# Computed Determinants of Binding to an IS21-like Transposase C-terminal Domain

## The target and the site

The target was the C-terminal domain of a bacterial transposase for an IS21-like insertion sequence, a mobile DNA element that the transposase helps to move. The binder was a minibinder of 67 residues. No laboratory measurements informed this account; the structures and the binding effects alike were computational predictions.

The sequence of the target was: MRVHIDYHVEVDGHFYSVPYQLVKHQLEVRLTGQTVECFHANQRVASHLRSLHKGRHTTQTEHMPKSHREHAEWTPQRLIRWAEQTGPNTAGVIAYILGRRIHPQHGFRACLGILRLSKQHGEARLEAACQRALALGACSYKSLESILRQGLERLPLAQQNLPLLPDEHINLRGPGYYH

The sequence of the starting binder was: DNELFDIALKIIDEFEKKYGPGESFMFAFLKEMLQEEFEEYKKNGDYEELFKFFKFLLEFLYFFFEQ

Predicted structure:
């Protein structure tokens, strides 16, 4: 088995990580019970539990280059930690948005837009708006912007006679920019 | 004038050179956001909003990469 540039080998339709230093080398793969074991120069260099999920990857972090390891988890976690500076409800909204997307790129733009609302309206107002958004199940940039523009974050959650959608657009930036 | 835009773009490029492998989509989004803010500034002349975005950009970059 030849190691791919992403430091994985394909075994039975599933991709398993190996130490990144072995990229472009040939490895011998052995299936033993419920394990996939990889050998280079007669030494075991990787061991994984066998997965039946075709087309998916199993990655051990110790196999990754240091630069990849430092960035592999930082974007979701760092956005959530930054949102925690505003408050737990803001962090909850960010975590919800990031957890829903197969393509994290689509979630990141919305999250950056929401965090920018903190600078535009203040942390206390954004946190209160996020509390309302979580309670109503309306965790999107558009909903939060509407809540803040209309001052709805100050109302008791039992009141729902105000529309969540804007009645008229104020052209600061198109609502589709943040999704 | 456009000096703030050029400074902001240079700063994004410097962070991308230093931290970029594995996070290039984040830097692409930041450049898109910067371009959109500058286009709005060209339309409405609202330098205060452009400067607020620049401050947000600096806070994001330093919090995420330099702390």
């Amino acid at each position: 088995m030849r190691v791919h540039i992403d430091y994985h080998v394909e075994v039975d339709g599933h991709f398993y990580s190996v130490p990144y230093q072995l990229v472009k080398h040939q490895l011998e793969v052995r299936l033993t019970g419920q394990t996939v074991e990889c050998f280079h120069a007669n030494q075991r260099v990787a061991s994984h539990l066998r997965s039946l999920h075709k087309g998916r990857h199993t990655t051990q972090t110790e196999h990754m280059p240091k630069s990849h390891r430092e960035h592999a988890e930082w974007t979701p976690q760092r956005l959530i930690r930054w949102a925690e500076q505003t408050g737990p409800n803001t962090a909850g909204v960010i975590a919800y948005i990031l957890g829903r997307r197969i393509h994290p790129q689509h979630g990141f733009r919305a999250c950056l837009g929401i965090l920018r609302l903190s600078k535009q309206h203040g942390e206390a107002r954004l946190e209160a708006a996020c509390q309302r958004a979580l309670a109503l199940g309306a965790c999107s940039y558009k909903s939060l912007e509407s809540i803040l523009r209309q001052g709805l974050e100050r109302l008791p959650l039992a009141q729902q006679n105000l529309p969540l959608l804007p009645d008229e657009h104020i052209n600061l930036r198109g609502p589709g920019y943040y999704h | 004038d456009n000096e703030l835009f050029d400074i902001a773009l240079k700063i994004i490029d410097e962070f991308e050179k230093k931290y970029g492998p594995g996070e290039s989509f984040m830097f692409a989004f930041l450049k898109e956001m910067l371009q959109e803010e500058f286009e709005e500034y060209k339309k409405n002349g609202d330098y205060e909003e452009l400067f607020k975005f620049f401050k947000f950009l600096l806070e994001f970059l330093y919090f995420f990469f330099e702390q």

The site was largely helical. On the target, Trp74, Leu79, Trp82, Phe108, Leu112 and Leu115 offered greasy and aromatic surface, while Arg78, Arg81, Arg109, Arg116 and Lys119 supplied positive charge. The binder met it with helix 2, helix 3 and the loop before helix 2. Each mutant below was compared with the working design, the best binder found up to that point.

## The end of helix 3 and the acidic face of helix 2

The first mutant carried the substitution phenylalanine 64 to tyrosine, which was predicted to leave binding to the target essentially unchanged. Phe64, near the end of helix 3, had packed against the target's Trp74, Arg78, Leu79 and Trp82, and its backbone had hydrogen-bonded to Arg78. Tyr64 kept only the packing on Arg78. Tyrosine is still aromatic, which may be why the lost contacts cost so little. The working design was kept.

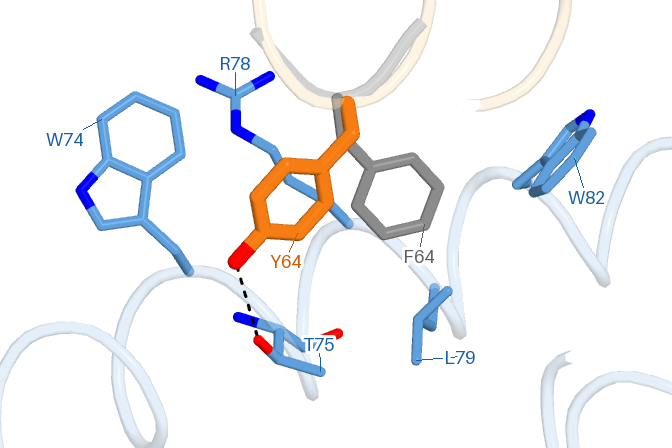
Phenylalanine 64 to tyrosine in close-up, with the old side chain gray, the new one orange, and the target's Trp74, Thr75, Arg78, Leu79 and Trp82 blue. Throughout, dashed lines are the polar contacts of just the one model drawn; a bond that most other predictions lack is treated as absent in the text.

For glutamate 37 to aspartate, on helix 2, predicted binding was steady. Glu37 had formed salt bridges with the target's Arg116 and Arg173; the shorter Asp37 held only the one with Arg116. Aspartate carries the same negative charge, so the pairing with Arg116 was probably the more important of the two. The substitution was not carried forward.

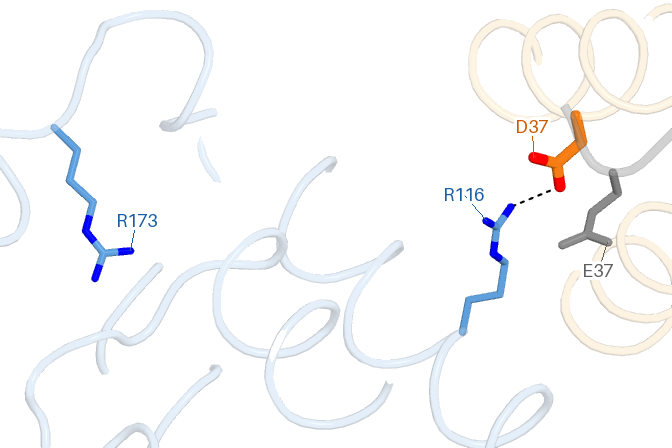
Glutamate 37 to aspartate in close-up, with the target's Arg116 and Arg173.

The next mutant combined glutamate 36 to arginine with phenylalanine 53 to asparagine, and with both swapped in, the binder was expected to be a weaker one. Glu36 had packed against the target's Tyr177, and Phe53, on helix 3, against Arg116. The model gave neither new side chain a dependable placement. Arginine brought positive charge to an already positive surface and asparagine gave up a greasy ring, but the two effects could not be separated. The working design stood.

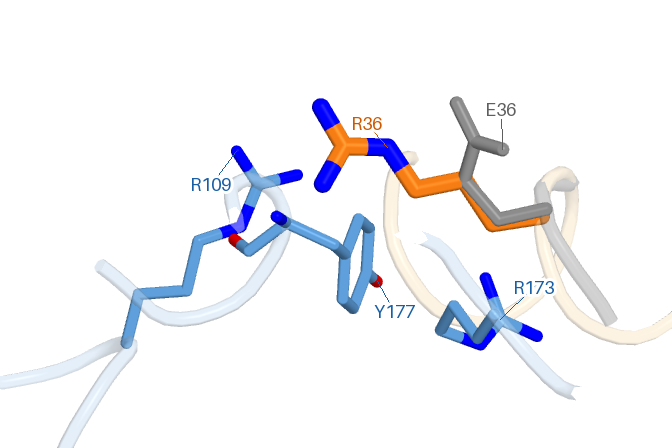
Glutamate 36 to arginine in close-up, the mutant laid onto the earlier design's pose, with the target's Arg109, Arg173 and Tyr177.

Glutamate 32 to tryptophan seemed, in the prediction, to diminish affinity. Glu32, on helix 2, had made a salt bridge with the target's Arg109. Tryptophan has no charge with which to replace that bond, and its large ring found no reliable position in the model. The lost charge, the added bulk or both may have been responsible. The substitution was dropped.

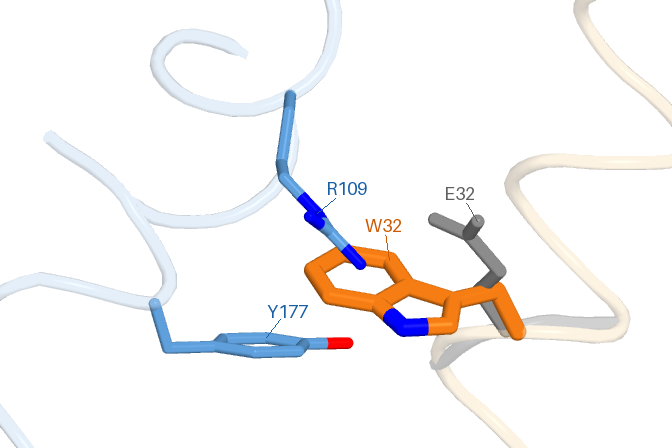
Glutamate 32 to tryptophan in close-up, the mutant laid onto the earlier design's pose, with the target's Arg109 and Tyr177.

## The loop before helix 2 and its neighbours

In this binder, glutamate 23 to leucine was predicted to boost binding. Glu23 sat in the loop before helix 2 and had packed against the target's His71. Leu23 came only marginally near His71 and Thr75, while the binder's Phe64 gained packing on Thr75. Such thin contacts do not really explain the improvement. Leucine 23 became part of the working design.

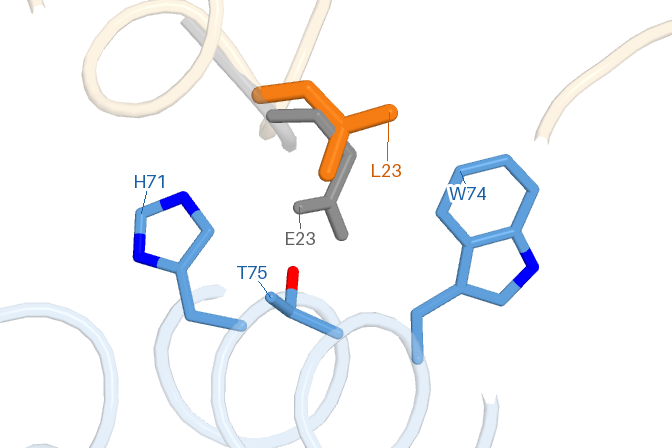
Glutamate 23 to leucine in close-up, with the target's His71, Trp74 and Thr75.

With proline 21 to tyrosine and glutamate 37 to lysine together, the predicted affinity of the binder for the target fell. Pro21, in the same loop, had made no lasting contact with the target, whereas Glu37 had packed against Arg116 and paired with it in a salt bridge. Neither replacement was placed with confidence. Lysine would set positive charge against positive charge at Arg116, a likely contributor, although the pair was never split. The working design was unchanged.

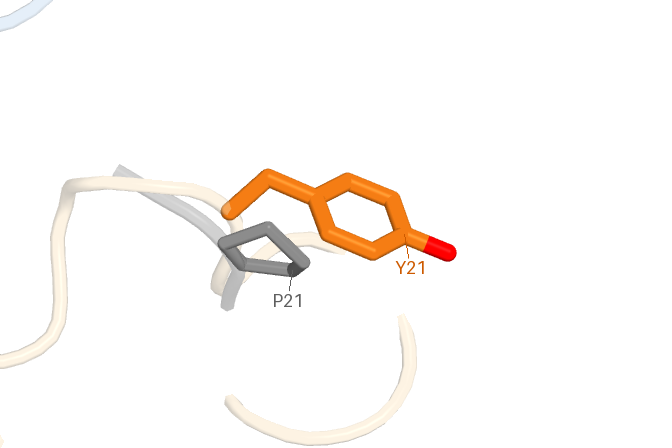
Proline 21 to tyrosine in close-up, the mutant laid onto the earlier design's pose, with no target residue close enough to be drawn.

Phenylalanine 64 to tyrosine was then tried again, now beside leucine 23, and was predicted to strengthen binding to the target. Phe64 had packed against the target's Thr75, Arg78 and Leu79. Tyr64 packed against Trp74 and Arg78, and its side chain hydrogen-bonded to the backbone of Thr75; the hydrogen bond from its own backbone to Arg78 remained. The polar hydroxyl, which phenylalanine lacks, plausibly helped in this setting. Tyrosine 64 was carried forward.

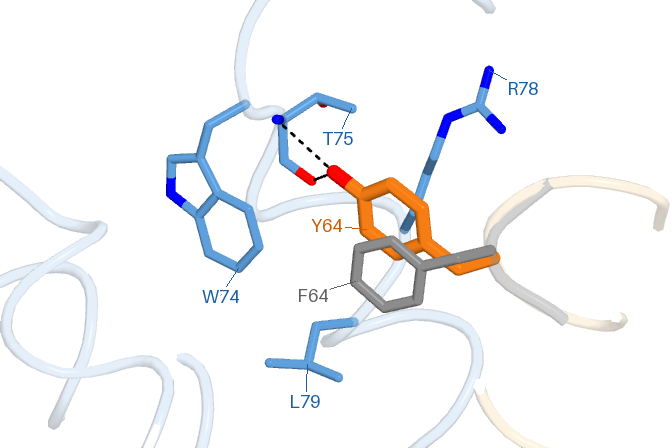
Phenylalanine 64 to tyrosine in close-up, the old binder laid onto the new pose, with the target's Trp74, Thr75, Arg78 and Leu79.

## The aromatic face of helix 3 and the acids of helix 2

For phenylalanine 60 to histidine, predicted binding to the target was much lower. Phe60 lay on helix 3 among the target's Leu79, Trp82, Phe108 and Leu112. The model found no trustworthy placement for His60. Histidine is smaller and more polar than phenylalanine, a probable handicap in such greasy surroundings. The working design was retained.

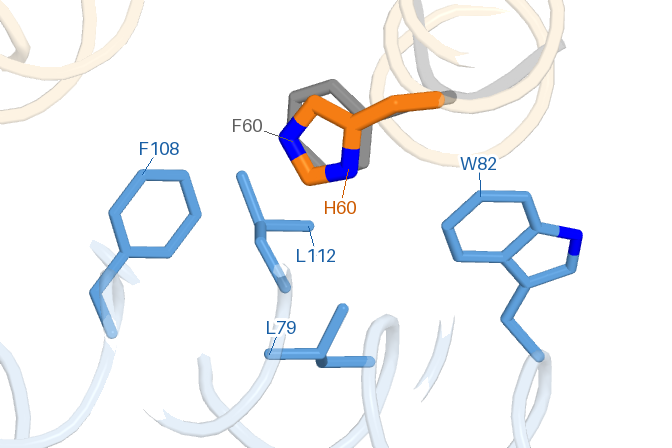
Phenylalanine 60 to histidine in close-up, the mutant laid onto the earlier design's pose, with the target's Leu79, Trp82, Phe108 and Leu112.

With phenylalanine 63 to leucine swapped in, the binder was predicted to end up far weaker. Phe63, also on helix 3, had packed against the target's Arg81, Trp82 and Gln85; Leu63 kept only Trp82. The binder also shifted on the target, and its Glu32 lost the salt bridge with Arg109. Leucine is smaller and has no aromatic ring, so it probably covered this patch less well. The substitution was not kept.

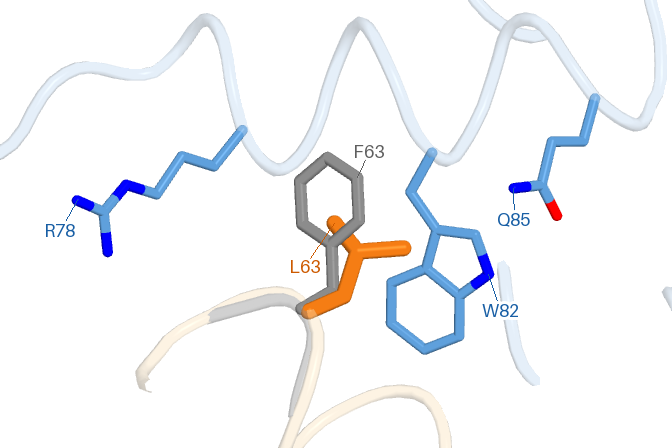
Phenylalanine 63 to leucine in close-up, the old binder laid onto the new pose, with the target's Arg78, Trp82 and Gln85.

Glutamate 40 to arginine seemed to leave predicted affinity intact. Glu40, on helix 2, had been only loosely near the target's Arg173, and Arg40 placed a like charge close to Arg116. Some contacts of the binder's Leu23, Phe25 and Tyr64 were lost while others formed. The position was perhaps too marginal for its charge to matter much. The working design stayed as it was.

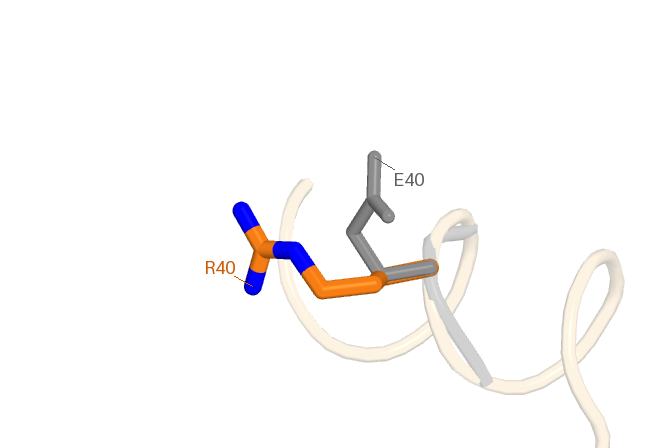
Glutamate 40 to arginine in close-up, the old binder laid onto the new pose, with no target residue close enough to be drawn.

In this binder, glutamate 36 to valine was predicted to reduce binding. Glu36 had by now formed a salt bridge with the target's Arg109, along with a hydrogen bond to Tyr177 and packing against it. Val36 held no lasting contact, and the pose moved. Uncharged valine cannot pair with an arginine, which probably accounts for part of the loss. Glutamate 36 was retained.

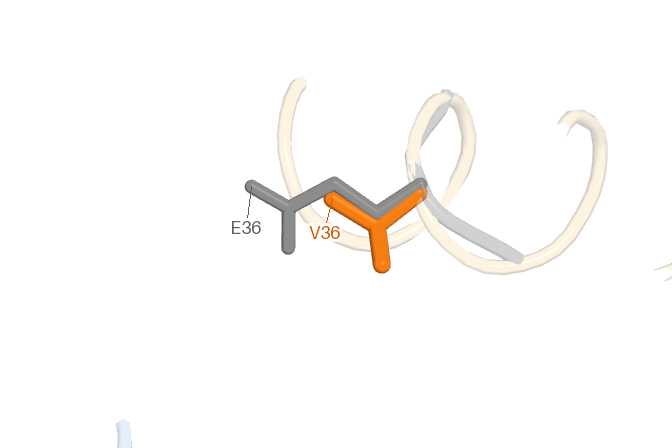
Glutamate 36 to valine in close-up, the old binder laid onto the new pose, with no target residue close enough to be drawn.

With glutamate 37 to arginine, the predicted affinity of the binder for the target fell sharply. Glu37 had held its salt bridge with the target's Arg116, and Arg37 could not be placed dependably. Here the reversal of charge was tested alone, and repulsion between like charges is the natural inference. The working design kept its glutamate.

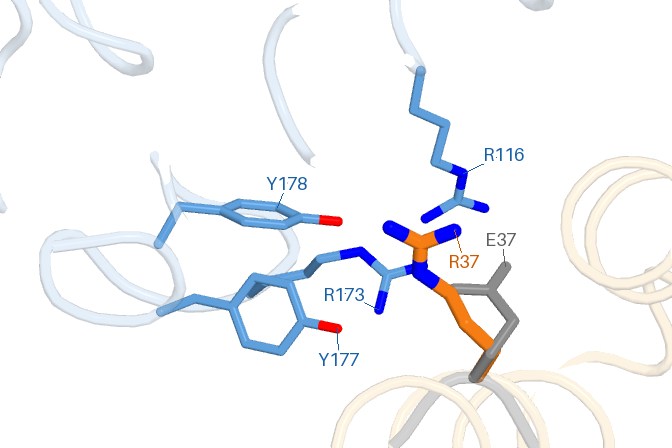
Glutamate 37 to arginine in close-up, the mutant laid onto the earlier design's pose, with the target's Arg116, Arg173, Tyr177 and Tyr178.

## The greasy centre of both helices

Phenylalanine 29 to isoleucine was predicted to strengthen binding to the target. Phe29, on helix 2, had packed against the target's Phe108. Ile29 packed against Gln105, Phe108 and Arg109, and the binder's neighbouring Leu30 also reached Phe108. The smaller greasy side chain apparently fitted this spot better. Isoleucine 29 entered the working design.

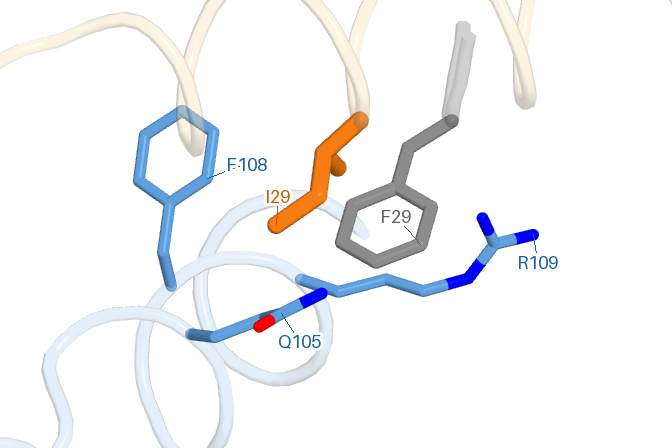
Phenylalanine 29 to isoleucine in close-up, with the target's Gln105, Phe108 and Arg109.

For phenylalanine 56 to lysine, predicted binding to the target was far lower. Phe56, on helix 3, had packed against the target's Trp82, Leu112, Leu115, Arg116 and Lys119. Lys56 had no confident position in the model. It exchanged a greasy ring for a positive charge beside two positive residues, a poor match on both counts. The substitution was abandoned.

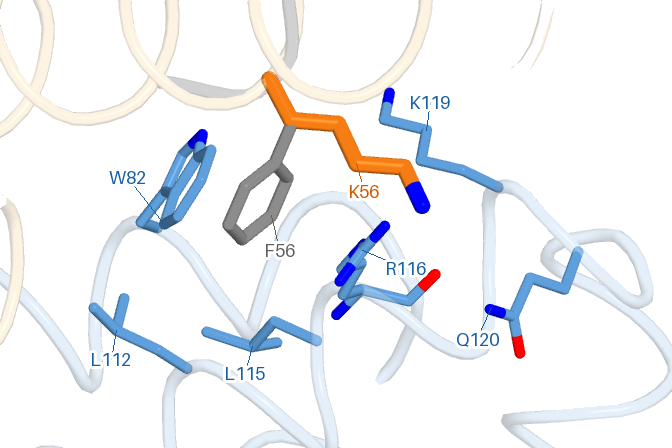
Phenylalanine 56 to lysine in close-up, the mutant laid onto the earlier design's pose, with the target's Trp82, Leu112, Leu115, Arg116, Lys119 and Gln120.

With phenylalanine 60 to leucine swapped in, the binder was predicted to be much weaker. Phe60 had touched the target's Leu79, Trp82, Phe108 and Leu112, and Leu60 kept only Trp82 and Leu112. On helix 2, the binder's Phe25 and Met26 lost Trp74, and Leu30 lost Phe108. Leucine is greasy but smaller than phenylalanine and not aromatic, so it probably filled the site incompletely. Phenylalanine 60 remained.

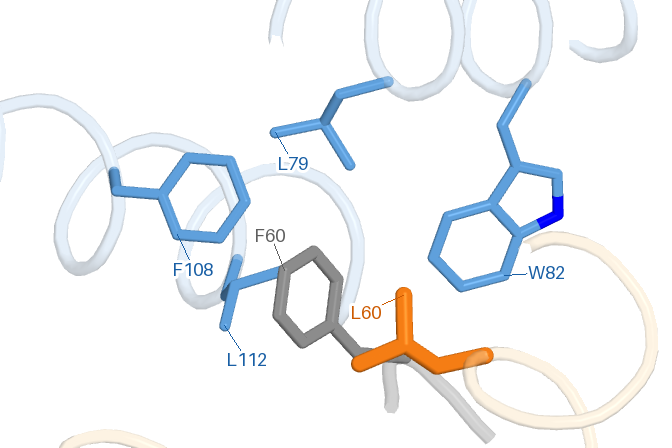
Phenylalanine 60 to leucine in close-up, with the target's Leu79, Trp82, Phe108 and Leu112.

## The start of helix 2 and the outer charges

Phenylalanine 25 to tryptophan, made together with glutamate 32 to histidine, seemed to enhance predicted affinity. Phe25, at the start of helix 2, had packed against the target's Trp74, Pro104, Gln105 and Phe108. Trp25 kept all four and added packing and a hydrogen bond to His71. His32, by contrast, gave up the salt bridge with Arg109 and merely brushed that residue. The larger aromatic ring is the likelier source of the gain, but the pair was not tested apart. Both substitutions were carried forward.

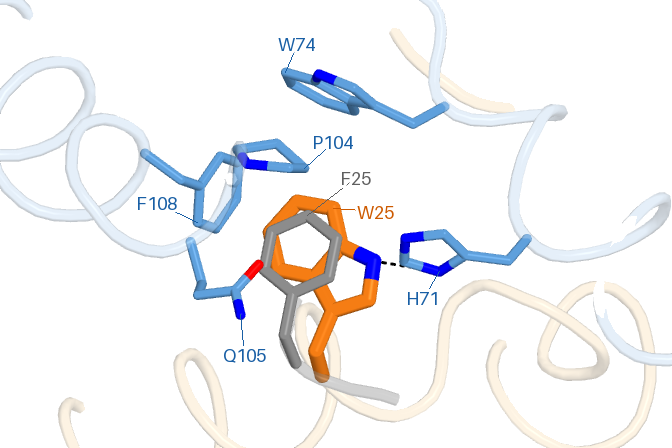
Phenylalanine 25 to tryptophan in close-up, with the target's His71, Trp74, Pro104, Gln105 and Phe108.

In this binder, isoleucine 29 to tyrosine combined with histidine 32 to glutamine was predicted to reduce binding. Ile29 had packed against the target's Gln105 and Phe108; Tyr29 kept both and added Tyr177. Gln32 lay loosely near Arg109, Gly176 and Tyr177, much as His32 had near Arg109. The pose shifted, however, and the binder's Trp25 no longer packed against His71 or Pro104. The bulkier tyrosine may have forced that shift, though the share of each substitution is unknown. Neither was kept.

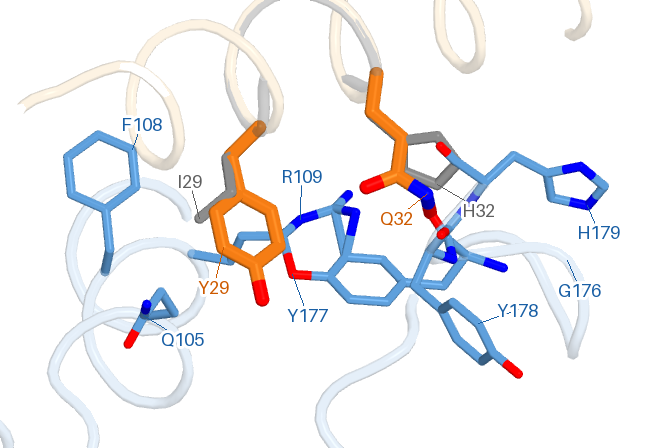
Isoleucine 29 to tyrosine and histidine 32 to glutamine in close-up, the old binder laid onto the new pose, with the target's Gln105, Phe108, Arg109, Gly176, Tyr177, Tyr178 and His179.

With glutamate 59 to leucine, the predicted affinity of the binder for the target fell steeply. Glu59, on helix 3, had formed a salt bridge with the target's Lys119, and the model could not settle Leu59. Leucine has no charge to offer the lysine, the simplest reading of the loss. The working design was left intact.

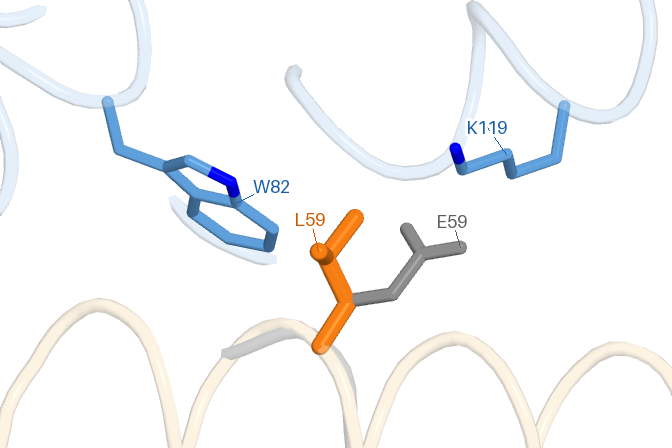
Glutamate 59 to leucine in close-up, the mutant laid onto the earlier design's pose, with the target's Trp82 and Lys119.

The best design overall was therefore the one carrying leucine 23, tryptophan 25, isoleucine 29, histidine 32 and tyrosine 64, and it was predicted to bind far more strongly than the starting binder. 

The sequence of this final design was: DNELFDIALKIIDEFEKKYGPGLSWMFAILKHMLQEEFEEYKKNGDYEELFKFFKFLLEFLYFYFEQ

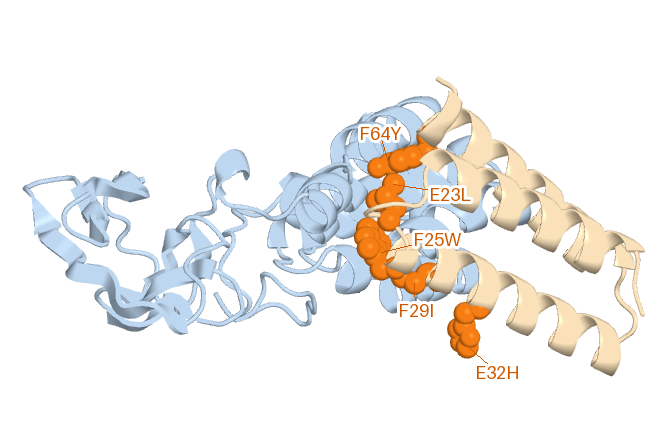
The whole final complex, with the target pale blue, the binder pale orange, and the side chains that differ from the start shown as orange spheres.

## What this target favoured in a binder

The predictions favoured an aromatic ridge on helix 3. Phenylalanine at positions 56, 60 and 63 covered the target's Trp82 and its surroundings, and every replacement tried there, whether smaller, polar or charged, was expected to cost a great deal. At position 64, tyrosine was at least as good as phenylalanine, and better once leucine 23 was present.

Helix 2 called for greasy side chains of suitable size. Isoleucine at position 29 was preferred to phenylalanine beside the target's Phe108, and tyrosine there did worse, though only in company with a second substitution. Tryptophan at position 25 looked favourable against His71 and Trp74, with the same reservation. Leucine at position 23 helped for reasons the contacts left unclear.

Around this core, acids suited the target's positive charges. Position 37 needed a negative side chain facing Arg116, and aspartate served about as well as glutamate. Glutamate was also favoured at position 36, near Arg109, and at position 59, opposite Lys119. Position 32 was less strict, since histidine was tolerated alongside tryptophan 25, but tryptophan at 32 itself was not. Position 40 appeared to matter little.

The predictions thus advised against placing positive charge at positions 36, 37 or 56, trimming the phenylalanines of helix 3, or removing the acid at position 59. The evidence was weakest where substitutions were made together, as at positions 25 and 32, and whether any of these designs truly binds remains unknown.